# Substitutions in a minibinder against a Truepera PIN-like protein

The target is the DUF5615 family PIN-like protein from Truepera sp., or possibly one domain of it.

Target sequence: MKFLTDEHIPPALLRGLLRERPKLDIAEVRKAGLVGKPDPLILERAAAEGRILITRDVSTMPDYAYARVKAGLPMPGVFIWRRKASIGEVLASLLLITAVSQEEEWDQQVIYVPLD

Starting binder sequence: QSLQSQLRSLADFVLNSSPEDFPEAQSRLERFGKKIKKEKESPAIRTLKILFKSTAKIFEEKVKEAQ

Computed backbone of the complex, before any changes:
């Protein structure tokens, strides 16, 4: 399962994911030269690389993701970090998702984590 | 206990199950399936249903491999 994380995702989340799932392929917006780029460009890069986007942008990213789906453009998935959610709760959700699901299950989906 | 936490426990049991565990795993899957089917539809419930179906498929494959 392949991810792209925005620059607001704390490194501790990535470390926690890779500790339990060492084969996860995680790219970072910070390392990909995407810091400060508009949401549509971030989504286009995620789609081009077949990556599910993990983001803290609860305000505008969902609308841009849905716009891609409506336009018939590729959107491998977006996982939104809920406001006030702890790293521990988000990590628990992502560990469950990666343990039992296939990448294709999330195609064209916007979901919020934690799942409760 | 939240539904996510219950599904995580169920998934862990299924993933680590051996054939001696299969009757219990089947029972837990059936109970959770009934519980989540009764939930009011929401985006979170739809996502949990996806994960539950994936967990059940993993169990079916484990049972098939043990035969």
């Amino acid at each position: 399962m392949k991810f792209l994380t925005d620059e607001h995702i704390p490194p501790a989340l990535l470390r926690g994911l890779l500790r339990e799932r060492p084969k996860l392929d995680i790219a970072e917006v910070r390392k990909a030269g995407l810091v400060g780029k508009p949401d549509p460009l971030i989504l286009e890069r995620a789609a081009a690389e077949g990556r599910i986007l993990i983001t803290r942008d609860v305000s505008t990213m969902p609308d841009y993701a849905y716009a891609r789906v409506k336009a018939g453009l590729p959107m491998p998935g977006v996982f939104i970090w809920r406001r006030k959610a702890s790293i521990g709760e988000v990590l628990a959700s992502l560990l469950l998702i990666t343990a039992v699901s296939q990448e294709e299950e999330w195609d064209q989906q916007v979901i919020y984590v934690p799942l409760d | 206990q939240s539904l996510q936490s219950q599904l995580r426990s169920l998934a862990d049991f299924v993933l680590n199950s051996s054939p001696e565990d299969f009757p219990e795993a089947q029972s837990r899957l059936e109970r959770f399936g009934k519980k989540i089917k009764k939930e009011k539809e929401s985006p979170a419930i739809r996502t949990l249903k996806i994960l539950f179906k994936s967990t059940a498929k993993i169990f079916e494959e484990k049972v098939k491999e043990a035969q």

Each verdict on binding comes from evaluating a predicted interface, so structures and outcomes alike are computed, not measured.

## The binder's third helix

What happens when the starting binder receives p.Thr47Phe and p.Ile58Met together?

Prediction: The pair is computed to be strongly unfavorable. Phe47 lies against target Trp106, Ile111 and Leu115, just as threonine does, and Met58 keeps isoleucine's contact with target Val100. The aromatic ring adds bulk without finding new partners, but this step cannot divide the blame.

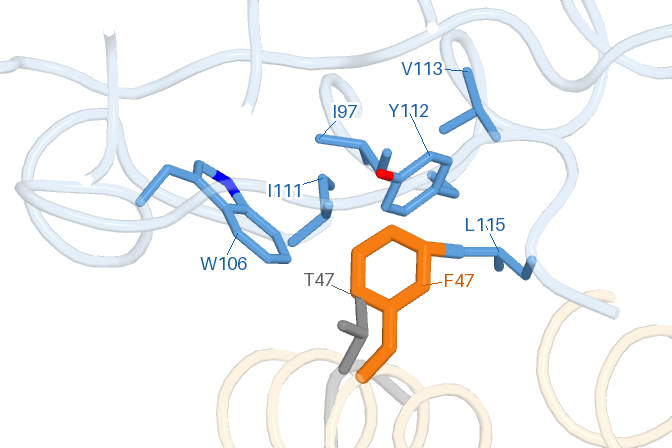
Binder p.Thr47Phe near target Trp106, Ile111 and Leu115, with the old side chain gray, the new one orange and target residues blue. Throughout, dashed lines are the polar contacts of just the one model drawn; a bond that most other predictions lack is treated as absent in the text.

How does p.Ile58Met fare alone?

Prediction: It ranks lower than the starting design. Both side chains touch target Val100, though a flexible methionine may fit less snugly than a branched isoleucine. The loss is smaller than the pair's, suggesting that Phe47 adds a penalty in that combination.

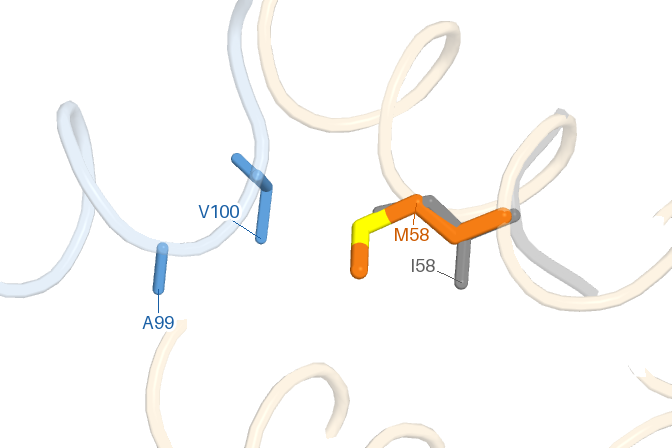
Binder p.Ile58Met beside target Ala99 and Val100.

## The first helix and target Leu96

What does p.Leu7Ile do in the binder's first helix?

Prediction: The substitution is predicted to be damaging. Leu7 rests on target Leu96, whereas isoleucine, which branches closer to the backbone, only grazes it. New contacts appear elsewhere, including binder Leu15 with target Val100, but binder Gln4, Arg8 and Leu51 stop packing against target Ser93, Ala92 and Val100, respectively.

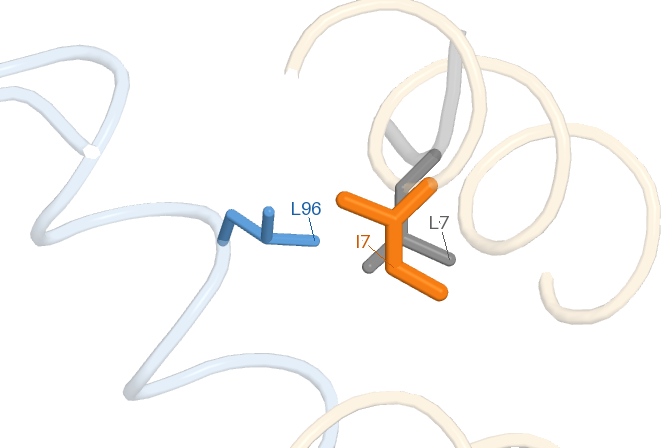
Binder p.Leu7Ile next to target Leu96.

And p.Leu7Met at the same position?

Prediction: This variant ranks lower. Methionine is also hydrophobic, yet it scarcely meets target Leu96. Binder Arg8 loses target Ala92 and binder Leu48 loses target Leu115, so leucine's shape may help seat both helices.

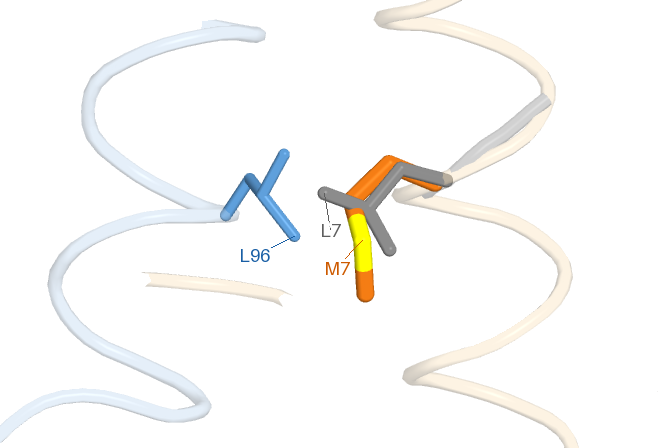
Binder p.Leu7Met next to target Leu96.

What follows from p.Gln4Met, a helical turn earlier?

Prediction: It is predicted to be tolerated, with essentially no change in rank. Gln4 hydrogen-bonds to target Ser93 and the backbone of target Leu115. Methionine gives up those bonds and lies against target Leu115 and Asp116. Binder Arg8 gains a hydrogen bond to the target Ala92 backbone and a contact with Leu96, while binder Leu7, Thr47 and Leu48 lose packing. The gains and losses may cancel. The starting design remains the current lead.

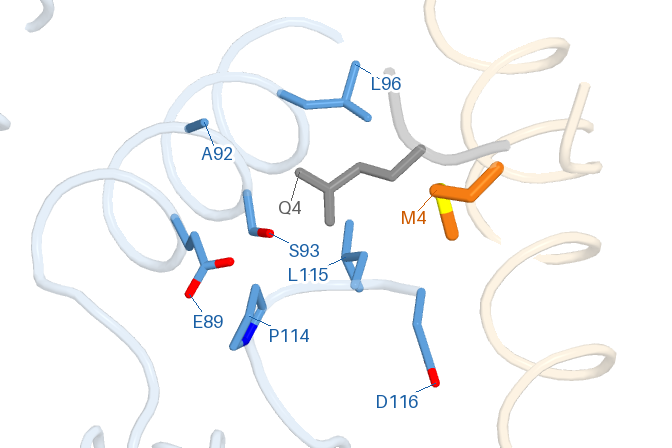
Binder p.Gln4Met among target Ser93, Leu115 and Asp116.

## Around target Leu115 and Trp106

How does the third helix respond to p.Leu48Gln?

Prediction: The design ranks far lower. Leu48 makes a nonpolar contact with target Leu115, while glutamine merely brushes target Asp116. Binder Gln4 also stops packing on target Ser93. A polar amide is probably a poor replacement against a leucine surface.

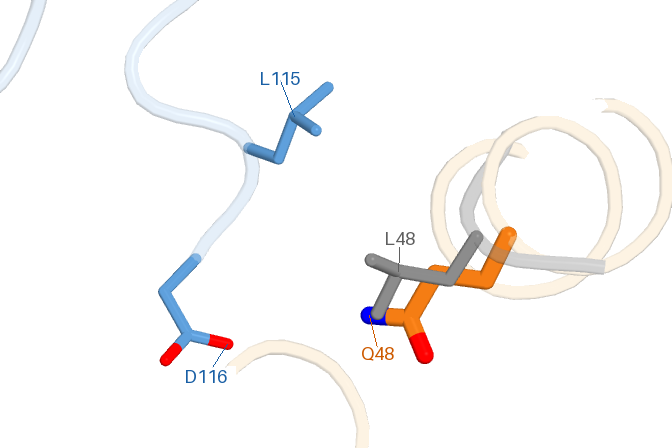
Binder p.Leu48Gln near target Leu115 and Asp116.

What is the effect of p.Leu51Tyr, further along that helix?

Prediction: It is predicted to be severely damaging. Leu51 nestles among target Leu96, Ile97, Val100 and Trp106. With tyrosine, the complex has no reliable modelled arrangement, so no new contacts can be described. A large ring tipped with a hydroxyl plausibly does not fit this hydrophobic pocket.

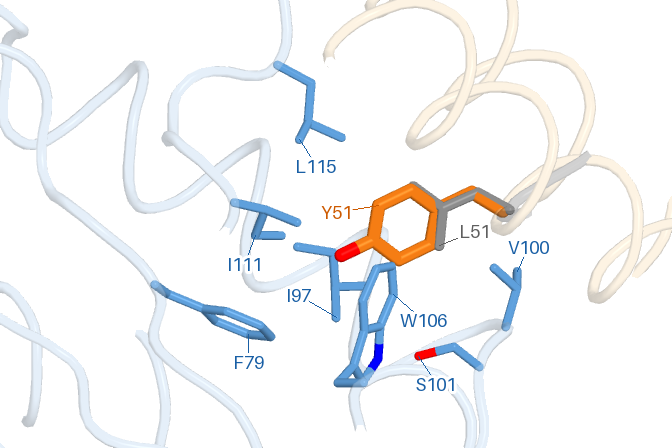
Binder p.Leu51Tyr laid onto the earlier design's pose, with target Ile97, Val100 and Trp106.

Where do p.Ser2Tyr and p.Leu48Tyr together leave the binder?

Prediction: They leave it ranked far below the current lead. Ser2, in the opening loop, skims target Asp116, and Tyr2 finds no consistent partner. Tyr48 retains the target Leu115 contact and adds packing and a backbone hydrogen bond with target Asp116, while binder Gln4 loses its packing on target Ser93. The ring may disturb nearby contacts, though this step isolates neither substitution.

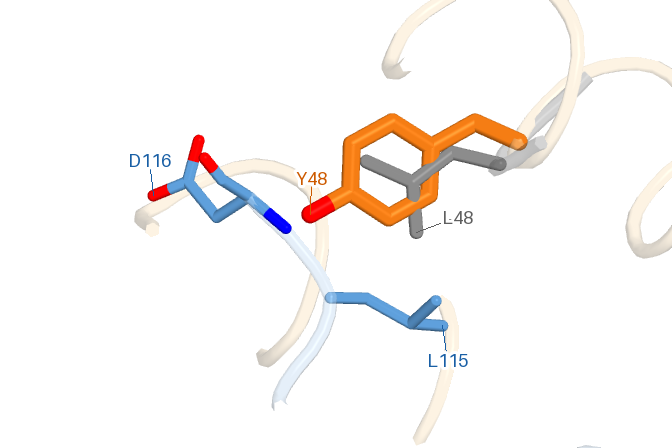
Binder p.Leu48Tyr near target Leu115 and Asp116.

What about p.Ala44Val with p.Thr47Leu, both in the third helix?

Prediction: The combination is computed to be unfavorable. Ala44 lightly touches target Leu115, and valine adds only a glancing contact with target Arg82. Leu47 keeps target Trp106 and Ile111 but loses threonine's contact with Leu115. Extra hydrophobic bulk seems to bring no better fit, and the starting design is still the current lead.

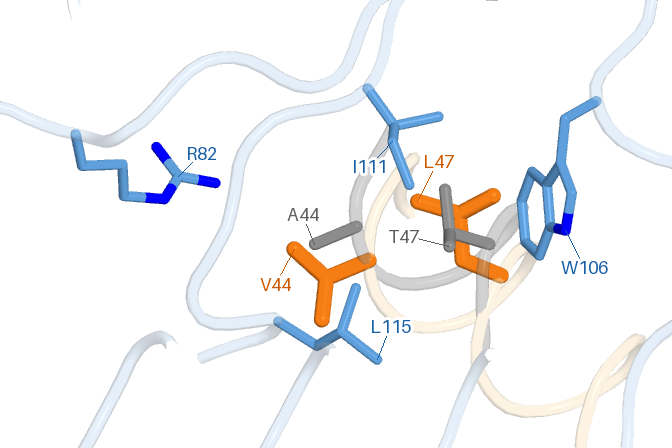
Binder p.Thr47Leu and p.Ala44Val with target Arg82, Trp106, Ile111 and Leu115.

## Along the target surface from Ala92 to Trp106

How do p.Arg8Gln in the first helix and p.Ser54Gly in the third perform together?

Prediction: The pair is predicted to be advantageous and becomes the current lead. Arg8 packs against target Ala92 and Ser54 against target Val100. Their replacements make lighter contacts, Gln8 with target Ala92 and Leu96, and Gly54 with Val100. Meanwhile, the backbone of binder Gln4 gains a hydrogen bond to target Asp116. Removing a charge and some bulk may let the helices settle better, but neither substitution can be credited alone.

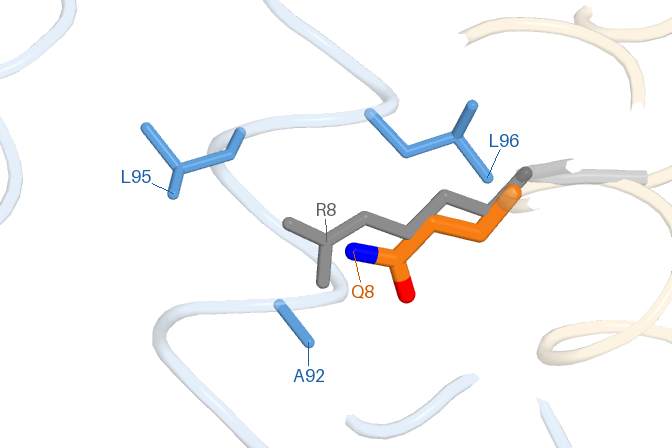
Binder p.Arg8Gln beside target Ala92, Leu95 and Leu96.

With Gln8 and Gly54 carried forward, what does p.Leu7Phe do?

Prediction: It ranks lower than the current lead. Phenylalanine preserves the contact with target Leu96, and binder Leu15 now reaches target Val100. Binder Gln4 packs against target Asp116 but loses its backbone hydrogen bond there, along with its hold on target Ser93. The larger ring may shift the first helix.

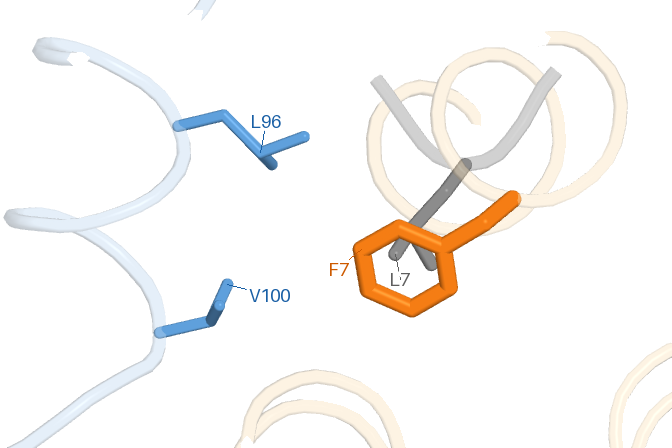
Binder p.Leu7Phe with target Leu96 and Val100.

What comes of p.Ile50Pro, within the third helix?

Prediction: The result is computed to be highly unfavorable. Ile50 lies against target Glu105 and Trp106, whereas proline keeps only a faint contact with Glu105. Proline also lacks the backbone hydrogen that helical bonding needs, so it may distort the helix carrying binder Leu51.

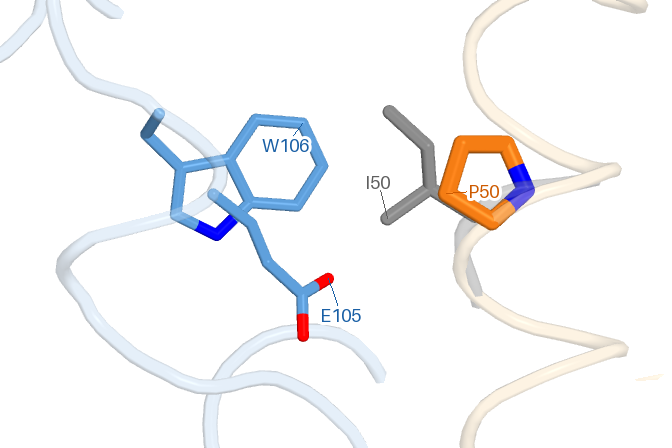
Binder p.Ile50Pro near target Glu105 and Trp106.

How does p.Leu7Ile behave alongside Gln8 and Gly54?

Prediction: Here it is predicted to be tolerated, ranking about level with the current lead, which stays in place. Isoleucine again only grazes target Leu96. Binder Gln4 loses its hydrogen bonds to target Ser93 and the Leu115 backbone, while binder Arg46 gains one to target Gln109, perhaps in compensation. The same substitution ranks lower in the starting design, so its cost appears to depend on the surrounding sequence.

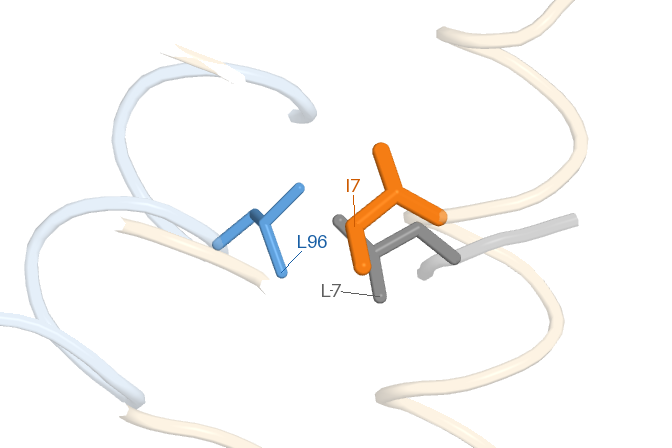
Binder p.Leu7Ile beside target Leu96.

What if p.Leu7Tyr and p.Leu48Phe place a ring on each of these helices?

Prediction: The design falls far down the ranking. Tyr7 still meets target Leu96, Phe48 extends from target Leu115 to Asp116, and binder Leu15 gains target Val100. However, binder Gln4 loses its hydrogen bonds to target Ser93 and the Leu115 backbone. The rings may crowd this region, although their separate effects are unknown.

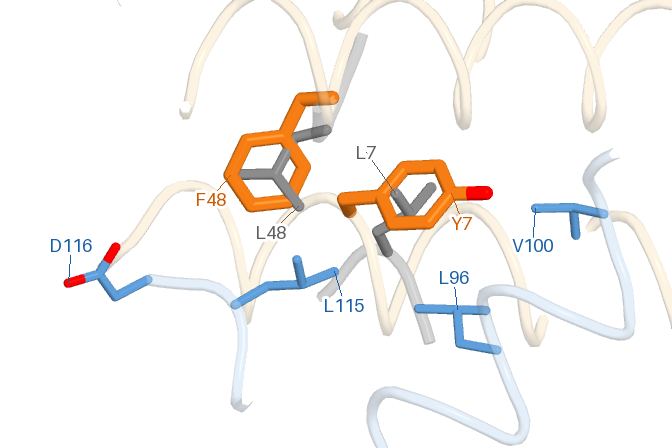
Binder p.Leu48Phe and p.Leu7Tyr with target Leu96, Val100, Leu115 and Asp116.

How does the binder take p.Leu15Phe together with p.Leu51Phe?

Prediction: The pair is predicted to be severely damaging. Leu15, in the first helix, only skims target Ala99, while Leu51 fills the pocket of target Leu96, Ile97, Val100 and Trp106. The variant cannot be placed on the target with confidence. The similar result with Tyr51 suggests that the pocket disfavors aromatic rings, but Phe15 may contribute too.

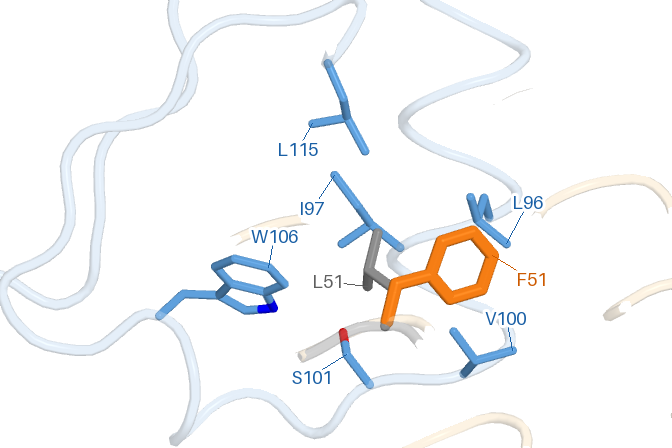
Binder p.Leu51Phe laid onto the earlier design's pose, with target Leu96, Ile97, Val100 and Trp106.

What does p.Ile50Met bring to the third helix?

Prediction: It is computed to be favorable and joins Gln8 and Gly54 in the current lead. Methionine touches the same target residues as isoleucine, Glu105 and Trp106, so the contacts alone do not explain the gain. Its flexible, sulfur-containing chain may lie better against the tryptophan ring, and methionine generally suits helices well.

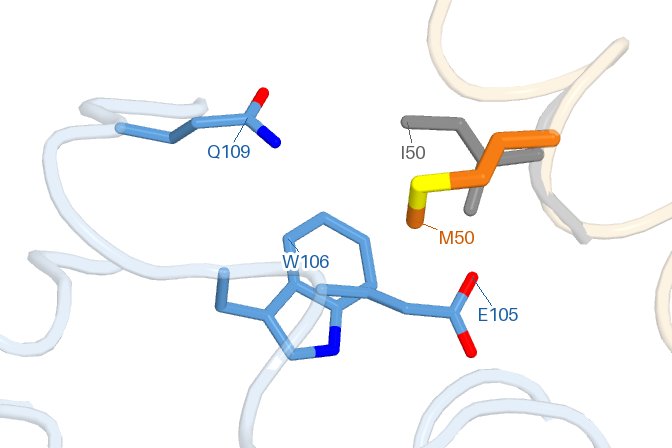
Binder p.Ile50Met near target Glu105, Trp106 and Gln109.

## The target's chain end and the Val100 region

With Met50 in place, how does p.Leu48Tyr fare by itself?

Prediction: It ranks far below the current lead. Leucine packs on target Leu115, whereas tyrosine packs on both Leu115 and Asp116 and hydrogen-bonds to their backbones. Yet the backbones of binder Leu3 and Gln4 lose their hydrogen bonds to target Asp116. The ring's new interactions seem to come at the first helix's expense.

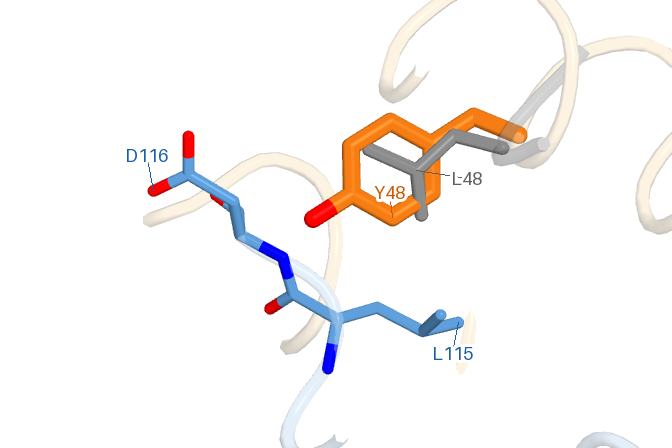
Binder p.Leu48Tyr beside target Leu115 and Asp116.

What results from combining p.Ala11Leu with p.Gly54Met?

Prediction: Together they are computed to be strongly unfavorable. Ala11, in the first helix, lightly touches target Leu96 and Val100, and Gly54 just reaches Val100. Both replacements pack on Val100, with Met54 extending to target Ser101 and Glu105. Elsewhere, binder Leu3 loses its backbone hydrogen bond to target Asp116, and binder Gln4 its packing on target Leu115. The added bulk may lever the binder out of position.

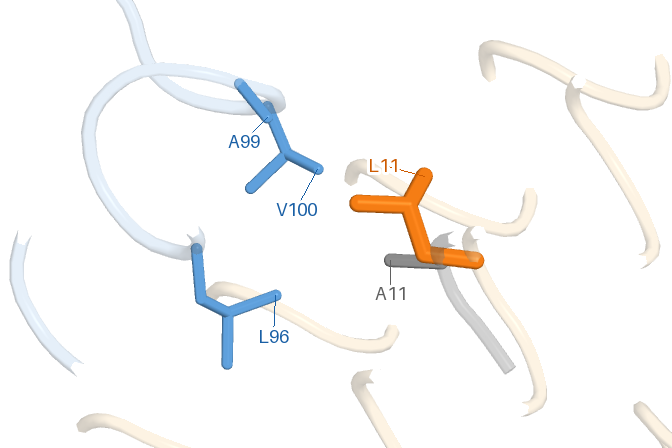
Binder p.Ala11Leu with target Leu96, Ala99 and Val100.

And what of p.Leu15Glu paired with p.Gly54Asp?

Prediction: This variant ranks lower and is not carried forward. Glu15 loses leucine's light contact with target Ala99. Asp54 sits more firmly against target Val100 than glycine does, but brings a negative charge close to target Glu105. Repulsion is a plausible cause, though the step does not separate the substitutions.

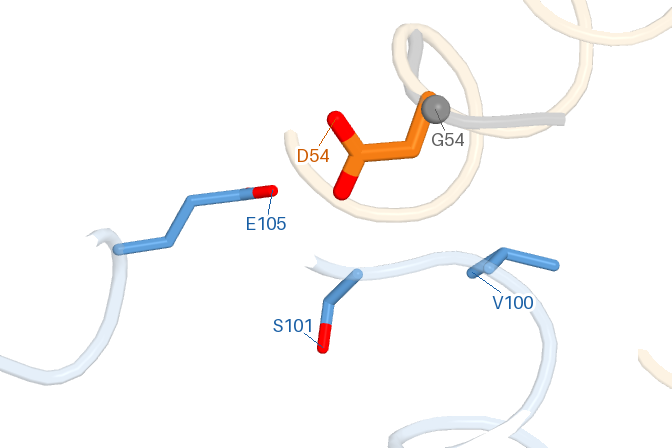
Binder p.Gly54Asp near target Val100, Ser101 and Glu105.

## The interface as a whole

The best design overall carries p.Arg8Gln, p.Ile50Met and p.Ser54Gly. It ranks higher than the starting design, and its interface is predicted with confidence.

Final binder sequence: QSLQSQLQSLADFVLNSSPEDFPEAQSRLERFGKKIKKEKESPAIRTLKMLFKGTAKIFEEKVKEAQ

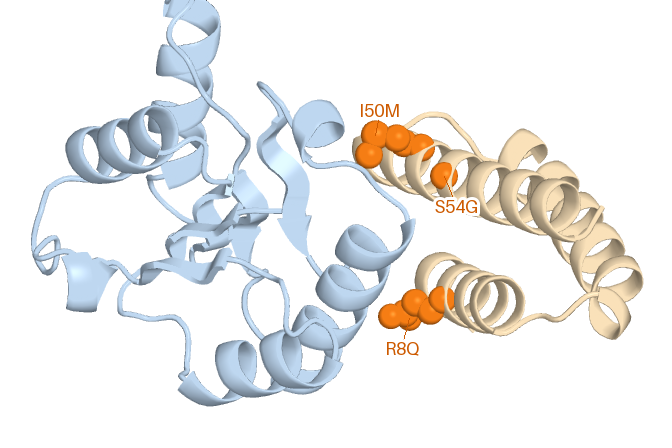
The whole final complex, with the target pale blue, the binder pale orange and the side chains that differ from the start as orange spheres.

The predictions favor a closely fitted, largely aliphatic binder surface. Leucine is preferred at binder position 51, in the pocket of target Leu96, Ile97, Val100 and Trp106, and at position 48, against target Leu115. Around this core they favor a compact threonine at 47, methionine at 50 beside target Glu105 and Trp106, and isoleucine at 58 against target Val100. Leucine at 7 suits target Leu96, although isoleucine is tolerated in one background.

At the polar edge, binder Gln4 hydrogen-bonds to target Ser93 and the Leu115 backbone, though methionine ranks about equally in the starting design. The backbones of binder Leu3 and Gln4 bond to target Asp116. Glutamine at 8, which reaches the target Ala92 backbone in the final model, is favored jointly with glycine at 54.

The predictions argue against aromatic rings at binder positions 7, 48 and 51, glutamine at 48 and proline at 50. Paired substitutions also suggest avoiding extra bulk at 11, 47 and 54, and negative charge near target Glu105. Against this target, added contacts often accompany a lower rank when existing ones are disturbed.